# Nanobody design against a Pyrobaculum PaRep2b domain-containing protein

Target, a PaRep2b domain-containing protein from an unclassified Pyrobaculum (possibly a single domain): MEEGRSRSALRLVGLERDGVKVLDVKTEEKDDKLYVTLRAEVDGAAGEYKITFYREGSGARRLMFYVKGEEAVARVVKLVEVLTGERPSVAERPDGLTRIGGAGRHIDALARYEELREAIERWSNR

Starting nanobody, numbered sequentially along the chain: DVQLQASGGGSVQAGGSLRLSCVASQNISNAYFVGWYRQVPGSQRERVALILSSVILYAGSVEGRFTISRDNAKNSIYLQMNNLKPEDSAVYYCRALFKNSYWGQGTQVTVSS

In silico complex, binder last:
Amino acid sequence: MEEGRSRSALRLVGLERDGVKVLDVKTEEKDDKLYVTLRAEVDGAAGEYKITFYREGSGARRLMFYVKGEEAVARVVKLVEVLTGERPSVAERPDGLTRIGGAGRHIDALARYEELREAIERWSNR
Amino acid sequence: DVQLQASGGGSVQAGGSLRLSCVASQNISNAYFVGWYRQVPGSQRERVALILSSVILYAGSVEGRFTISRDNAKNSIYLQMNNLKPEDSAVYYCRALFKNSYWGQGTQVTVSS
């Protein structure tokens, strides 16, 4: 049972939890957004997962994935739940893509990982 | 290897109700998703309802009338179908996705006007 907090920083690359194994991470800031690309295995299936961090007009921090196909959606939902401990939103779009989204709680959870902390903090403080 | 057995189909007049059941040969609590699909002859199979982790999705044509649920203790997936319409007539298939996708054999629903 956790008592204190801060188990400080977690490492994302090499993480293996609940069938999710993160192999690599790359970040790129462009315009007012942060892009994070994860290479990960989800139940043994390797994939590349692109997360876009953006702000709504209100200033609210958001993240999103756009994915096509039910199996890809299922893997992204699991990835988000394993990495953040929080449920994502899921919305089907008219163009056949599915938008999977997160809010400040998901972003703060991701910022606990060493490889993402500085990029997320820098992007958040803009 | 997972086997799914669907049941509960039948004939009903428009406005009626049916409850479909799907029993899995193993624990479904670890499935990525479970769902119900339907197929009308000459058309491709379409998604009706899906439980995906903590999210439930419905086809727009059934939203408000159908309810998907599951009972992990019984390894079962259900579809409660209310206010049935002739256009709901189809073969209904349950599905569970683990590493692989597994499908039930289908159960016929026929709604007469």
């Amino acid at each position: 049972m956790e008592e204190g907090r801060s188990r400080s920083a977690l490492r994302l690359v090499g993480l293996e939890r609940d069938g999710v194994k993160v192999l690599d991470v790359k970040t790129e800031e462009k315009d007012d957004k942060l892009y994070v690309t994860l290479r990960a295995e989800v139940d043994g299936a390797a994939g590349e997962y692109k997360i876009t961090f953006y702000r709504e007009g209100s200033g609210a921090r958001r993240l999103m994935f756009y994915v096509k196909g039910e199996e890809a959606v299922a893997r992204v939902v699991k990835l988000v739940e394993v990495l953040t401990g929080e449920r994502p939103s899921v919305a089907e779009r008219p163009d056949g893509l599915t938008r999977i989204g997160g809010a400040g709680r998901h972003i703060d959870a991701l910022a606990r990982y060493e490889e993402l902390r500085e990029a997320i903090e820098r992007w958040s403080n803009r | 290897d997972v086997q799914l057995q669907a049941s509960g189909g039948g004939s009903v007049q428009a406005g009626g109700s049916l409850r479909l059941s799907c029993v899995a040969s193993q624990n479904i609590s670890n499935a990525y998703f479970v769902g119900w699909y339907r197929q009308v002859p000459g058309s491709q199979r379409e998604r009706v309802a899906l439980i995906l982790s903590s999210v439930i999705l419905y086809a727009g044509s059934v939203e408000g009338r159908f309810t998907i649920s599951r009972d992990n203790a019984k390894n079962s997936i259900y579809l409660q179908m209310n206010n049935l319409k002739p256009e709901d007539s189809a073969v209904y298939y349950c599905r569970a996705l683990f590493k692989n996708s597994y499908w039930g054999q289908g159960t016929q629903v026929t709604v007469s006007s």

All structures and binding outcomes here were computed, and none was checked by experiment.

## CDR1 and the target's Asp43 loop

Tyr32Ile, in CDR1, ranked far higher than the starting nanobody and became the template. Tyrosine had lain against the target's Val42, Asp43, Ala74, Arg75 and Lys78, hydrogen bonding to Asp43. Isoleucine touched only Asp43 and Arg75, while the binder's Phe33 and Leu50 gained contact with target Glu71 and Glu70, respectively. The smaller side chain may have let its neighbors settle closer to the helix.

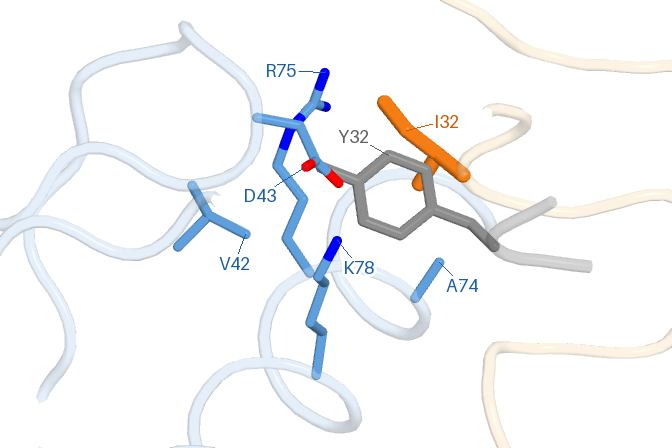
Tyr32Ile beside Asp43, Ala74, Arg75 and Lys78, with the old side chain gray, the new one orange and target residues blue. Here and below, any dashes link polar atoms that lie close in one sampled model; only those that persist from model to model count as bonds in the text.

Ser29Thr + Ile32Tyr + Ser54Asn + Ile56Pro came out far behind in the prediction. The restored tyrosine again bonded to target Asp43, but in CDR2, Asn54 lost serine's hydrogen bond to target Glu81. Positions 29 and 56 made no lasting contact. The reversion and the lost bond were both plausible costs.

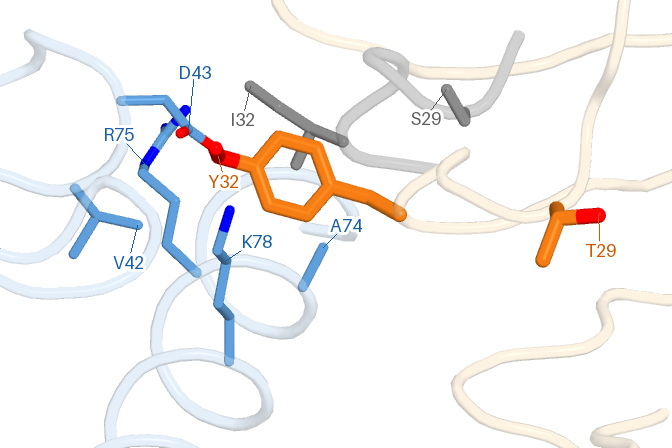
Ile32Tyr and Ser29Thr, with target Val42, Asp43, Ala74, Arg75 and Lys78.

## The helix face from Glu70 to Glu81

Leu52Phe + Ser54Thr + Arg95Asn ranked far lower, with no reliable binding pose. In the template, Leu52 rested on target Val73 and Ala74, Ser54 bonded to Glu81, and CDR3's Arg95 formed a salt bridge with Glu70. Asparagine could not replace that charge, and phenylalanine may have been too bulky.

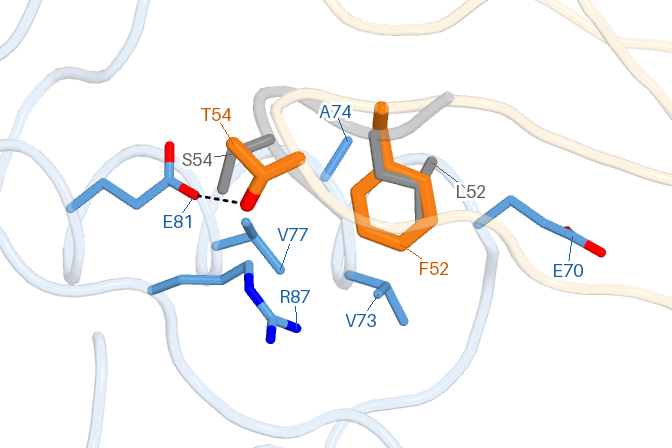
Leu52Phe and Ser54Thr, with target Val73, Ala74, Val77, Glu81 and Arg87.

Phe33Leu + Leu50Phe + Ser53Leu underperformed badly in silico. Leu33 kept target Ala74 but lost the ring's reach to Glu70 and Glu71, while Phe50 still touched Glu70. Leu53 traded a hydrogen bond to target Glu81 for packing along Val77, Lys78 and Glu81. The binder's Leu52 and Val55 also lost hydrophobic contacts, suggesting a poorer fit.

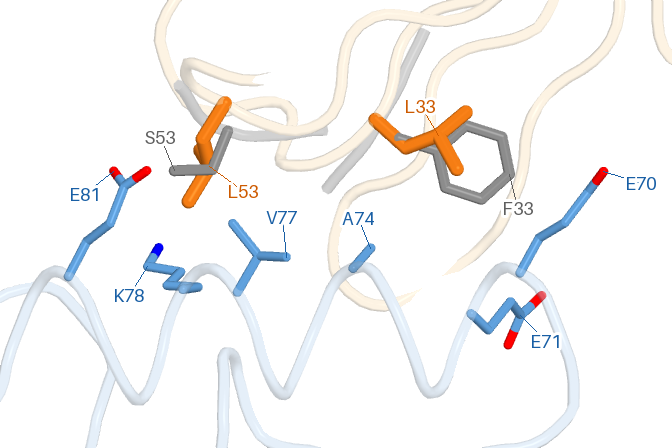
Ser53Leu and Phe33Leu, with target Glu70, Glu71, Ala74, Val77, Lys78 and Glu81.

Ile32Phe + Phe33Glu + Leu57Phe + Arg95Asn was predicted to impair binding severely, and could not be docked with confidence. It removed the salt bridge to target Glu70 and put an acid where Phe33 had met Glu70 and Glu71, making repulsion likely. The new rings replaced aliphatic contacts with target Asp43, Arg75 and Val90.

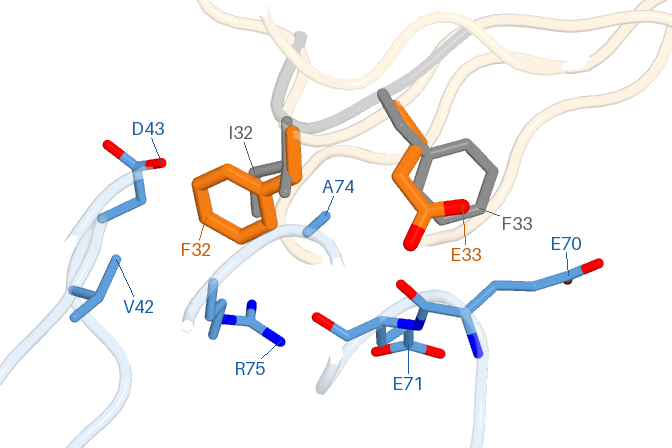
Ile32Phe and Phe33Glu laid onto the template's pose, near target Asp43, Glu70, Glu71 and Arg75.

Phe33Ser + Leu52Ile + Leu57Ile + Leu97His ranked level with the template and was not adopted. Ser33 and CDR3's His97 gave up their earlier packing and hydrogen bonded to target Glu70, which lost its bond to the binder's Tyr37. Ile52 added Glu70 to leucine's contacts, while Ile57 only grazed target Val90 and Glu92. Gains and losses apparently balanced.

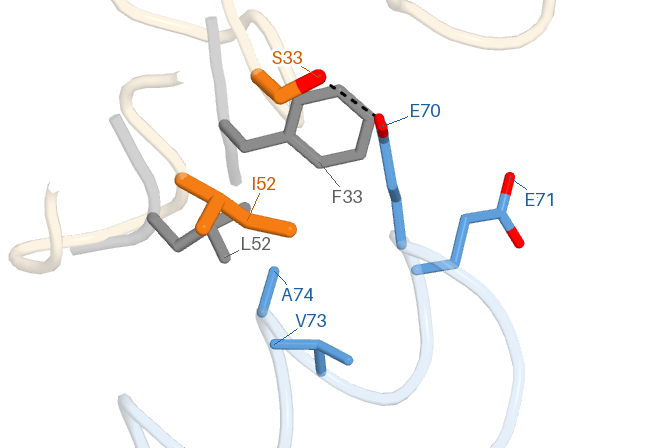
Leu52Ile and Phe33Ser, with target Glu70, Glu71, Val73 and Ala74.

Leu52Lys + Ser54Leu + Leu97Asn fell far behind in the prediction, leaving no credible pose. A charge replaced the leucine on target Val73 and Ala74, the hydroxyl serving Glu81 disappeared, and a polar group replaced the leucine against Glu71. Any of these mismatches could have contributed.

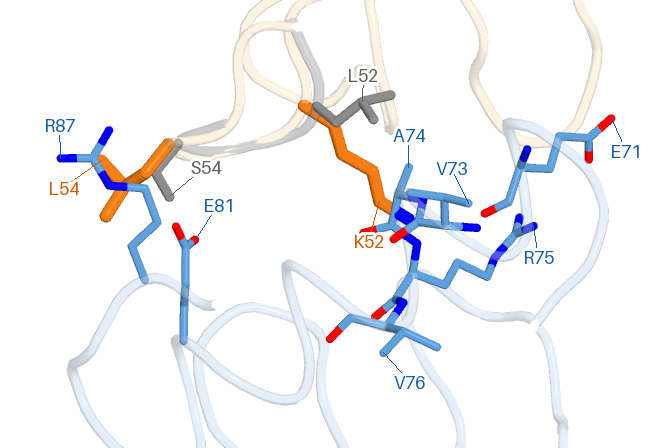
Leu52Lys and Ser54Leu laid onto the template's pose, near target Val73, Ala74, Glu81 and Arg87.

Leu50His + Ser54Arg + Leu97His also ranked far lower and had no dependable pose. Histidines replaced the leucines against target Glu70 and Glu71. Arginine might have paired with target Glu81, but serine's site also bordered Arg87, where a long cation risked crowding and repulsion.

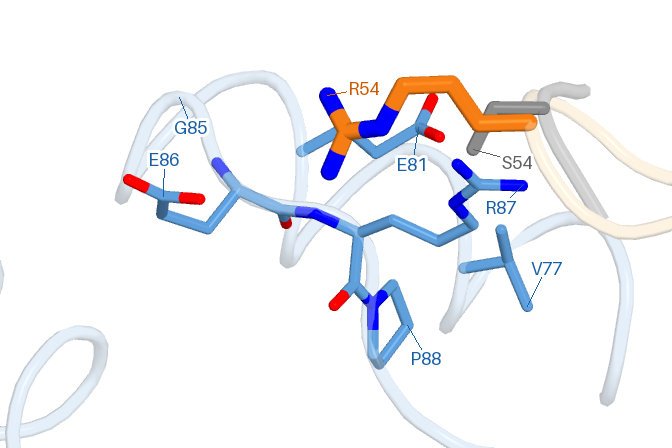
Ser54Arg laid onto the template's pose, near target Glu81, Glu86, Arg87 and Pro88.

Leu50Gly, in CDR2, underperformed the template in silico. Glycine lost leucine's packing on target Glu70, and the binder's Phe33 drew away from Glu70 and Glu71. Leu50 therefore seemed to support its aromatic neighbor as well as touching the target.

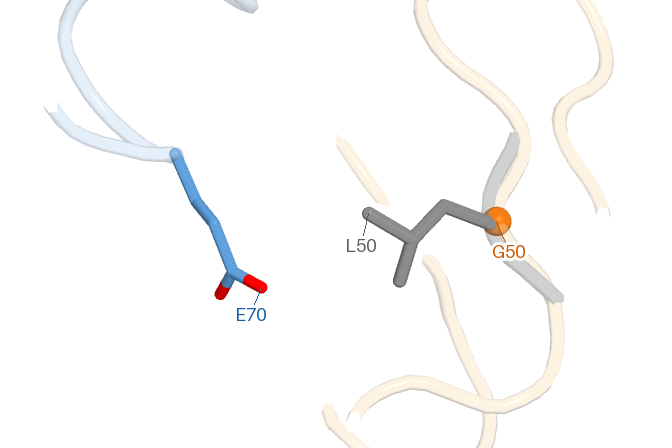
Leu50Gly beside target Glu70.

Leu52Met + Ser53Met + Ser54Thr + Leu97Phe came out far ahead in the prediction and became the template. Met52 extended leucine's coverage to target Glu70 and Val77. Met53 exchanged a hydrogen bond to Glu81 for packing on Val77, Lys78 and Glu81. Thr54 bonded to both Glu81 and Arg87, with backbone bonds joining in, and Phe97 kept the Glu71 contact. Flexible methionines plausibly suited the helix surface while threonine secured its polar end, though no mutation could be credited alone.

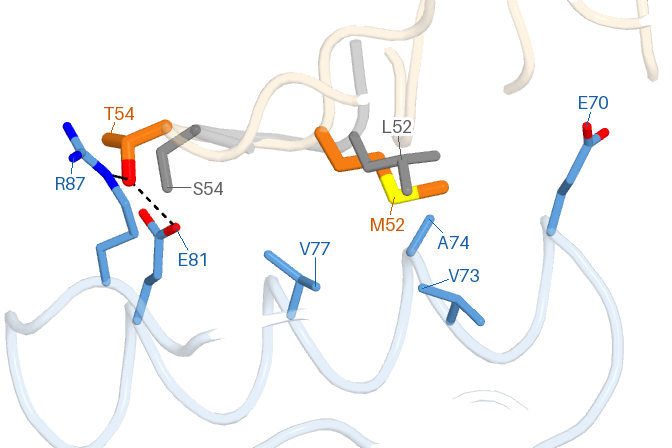
Leu52Met and Ser54Thr, with target Glu70, Val73, Ala74, Val77, Glu81 and Arg87.

Ile32Val + Phe33Leu + Thr54Pro + Phe97Gly ranked far below this template, without a trustworthy pose. It shrank or removed side chains that had covered target Asp43, Glu70, Glu71, Ala74 and Arg75. Proline, lacking both a hydroxyl and a backbone NH, probably disrupted the bonds to Glu81 and Arg87.

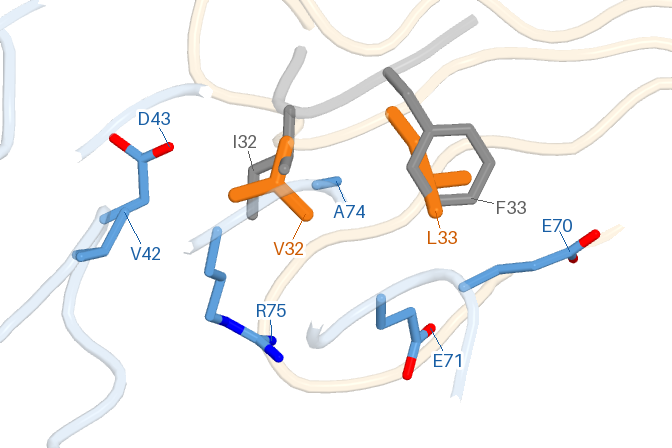
Ile32Val and Phe33Leu, with target Asp43, Glu70, Glu71, Ala74 and Arg75.

## CDR2 and the Arg87–Val90 patch

Val55Lys was predicted to impair binding sharply. Valine had nestled among target Val77, Arg87, Pro88 and Val90, whereas lysine merely brushed Val90. The binder's Met52 and Met53 lost contacts too. A long, charged side chain apparently suited neither this largely nonpolar patch nor the nearby arginine.

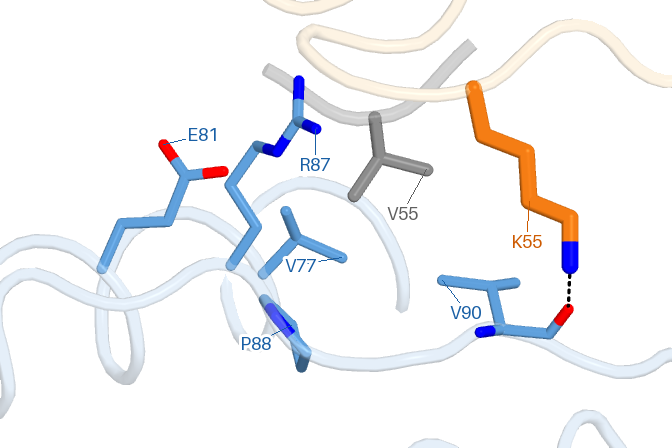
Val55Lys, with target Val77, Glu81, Arg87, Pro88 and Val90.

## The CDR1 rim and the helix contacts

Asn30Gly left the ranking essentially unchanged, and the template stayed. Neither residue made sustained contact with the target, consistent with a peripheral CDR1 position.

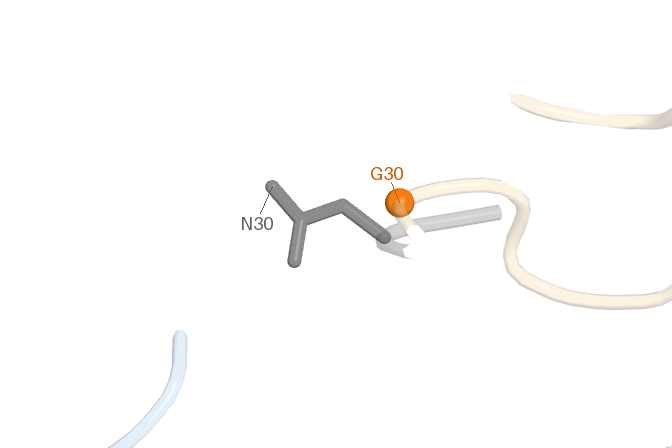
Asn30Gly, with no target residue close enough to draw.

Met52Gln + Thr54Lys + Phe97Leu underperformed by a wide margin in silico. Gln52 bonded to the backbone of target Ala74 but gave up Glu70 and Val73. Lys54 lost all of threonine's contacts with Glu81 and Arg87, while Leu97 still touched Glu71. The CDR2 losses looked like the larger cost.

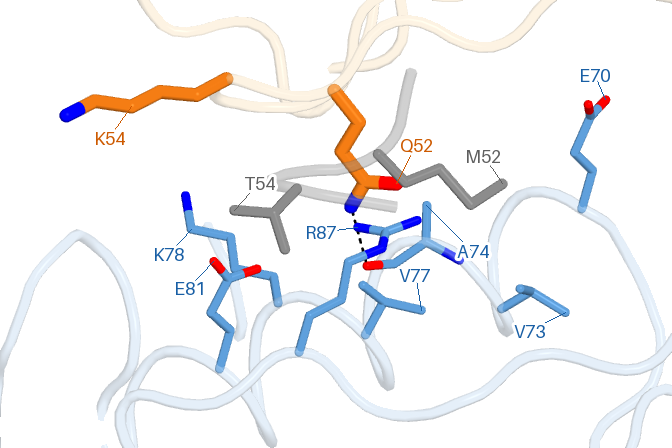
Met52Gln and Thr54Lys, with target Val73, Ala74, Val77, Glu81 and Arg87.

Asn30Gly + Ile32Leu + Ser101Asp ranked higher and became the template. Leu32 kept target Ala74 and Arg75 and exchanged Asp43 for Lys78, lying along the helix. Gly30 skimmed target Asp43, and CDR3's Asp101 made no stable contact. Since Asn30Gly alone had been neutral, leucine's fit was a plausible cause, but an indirect effect of Asp101 could not be excluded.

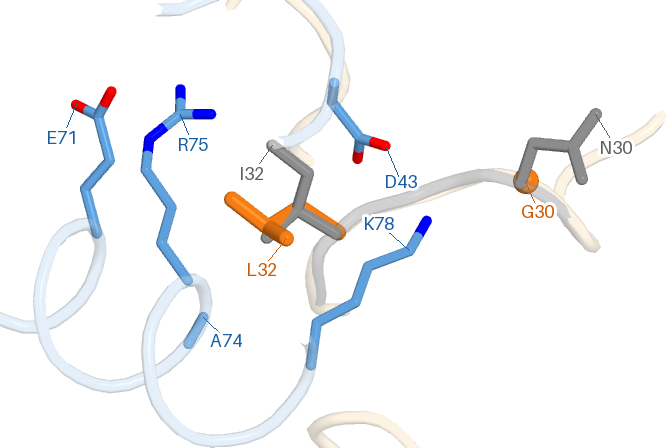
Ile32Leu and Asn30Gly, with target Asp43, Ala74, Arg75 and Lys78.

Met53Ser + Thr54Ser + Phe97Ser came out far behind in the prediction. Both CDR2 serines bonded to target Glu81, but methionine's packing and threonine's bonds to Arg87 vanished. Ser97 no longer reached target Glu71. Hydrogen bonds to Glu81 apparently could not make up for those losses.

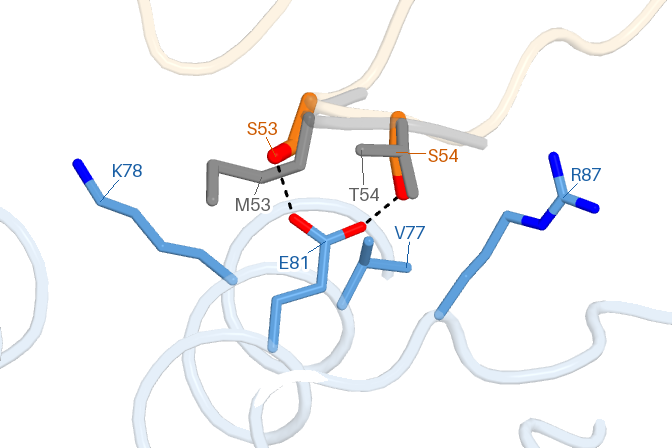
Thr54Ser and Met53Ser, with target Val77, Lys78, Glu81 and Arg87.

Leu32Ala + Leu50Pro + Thr54Ile + Phe97Gly ranked far lower, and its placement was unresolved. It cut back the side chains that had packed on target Glu70, Glu71, Ala74, Arg75 and Lys78. Isoleucine kept threonine's branching but lacked its hydroxyl, probably weakening the link to Glu81 and Arg87.

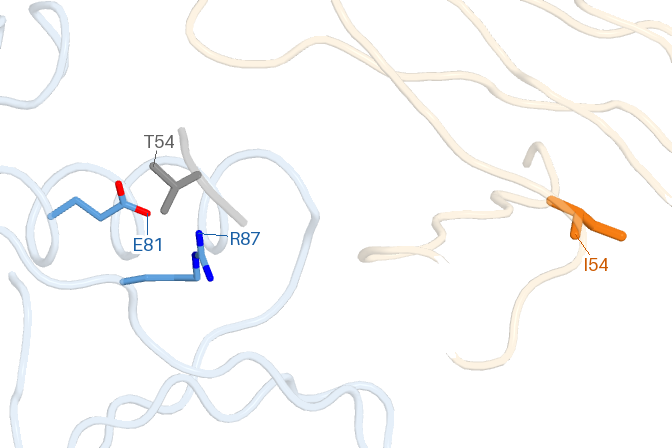
Thr54Ile laid onto the template's pose, beside target Glu81 and Arg87.

Gly30Phe + Leu32Ser + Arg95Ser + Phe97Val was predicted to impair binding greatly and yielded no convincing complex. It added bulk near target Asp43, removed leucine's helix packing and the Glu70 salt bridge, and shortened the side chain facing Glu71. Their separate effects remained unknown.

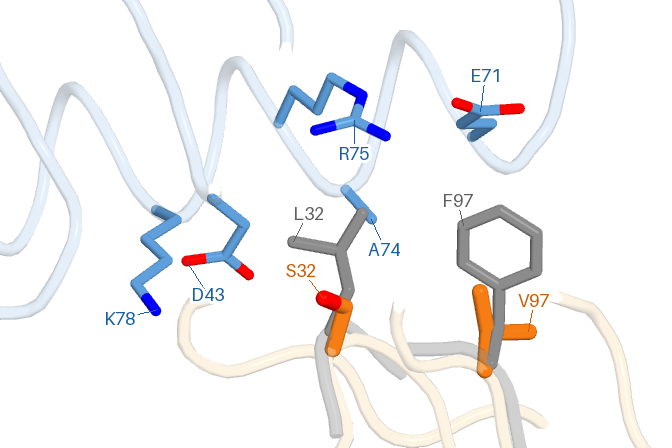
Leu32Ser and Phe97Val laid onto the template's pose, near target Glu71, Ala74, Arg75 and Lys78.

## What the predictions favored

The best design carried Asn30Gly + Tyr32Leu + Leu52Met + Ser53Met + Ser54Thr + Leu97Phe + Ser101Asp. It ranked far above the start, with a confidently predicted interface.

Final nanobody: DVQLQASGGGSVQAGGSLRLSCVASQNISGALFVGWYRQVPGSQRERVALIMMTVILYAGSVEGRFTISRDNAKNSIYLQMNNLKPEDSAVYYCRAFFKNDYWGQGTQVTVSS

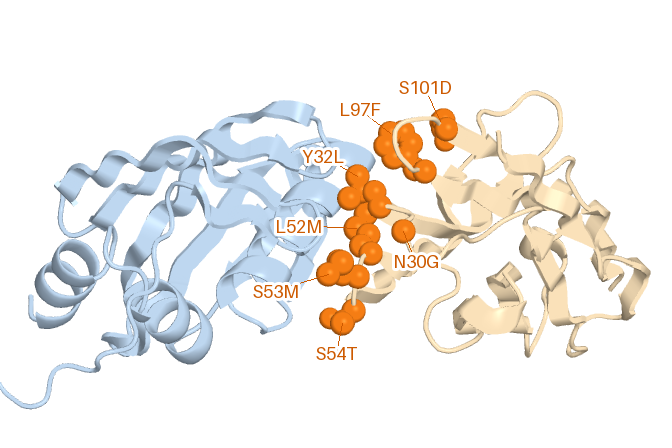
The final complex, with the target pale blue, the binder pale orange and side chains differing from the start as orange spheres.

The predictions favored nonpolar coverage of the target helix from Glu70 to Glu81. Single mutations gave the clearest evidence: isoleucine over tyrosine at binder position 32, leucine over glycine at 50 and valine over lysine at 55. Leu32, Met52, Met53 and Phe97 were favored only within combinations. Phe33 and Leu57 added packing, though a candidate replacing both held its rank.

Polar contacts bracketed this surface. Thr54 engaged target Glu81 and Arg87 at one end, while Arg95 and framework Tyr37 met Glu70 at the other, and framework Arg47 paired with target Glu92. Every candidate lacking Arg95 or a hydroxyl at 54 ranked far lower, although each carried other mutations.

On these predictions, the changes to avoid were a charge at binder position 55, an aromatic at 32 and loss of the side chain at 50. More tentatively, they also disfavored an acid facing target Glu70 and Glu71, and polar replacements for the residue covering Val73 and Ala74.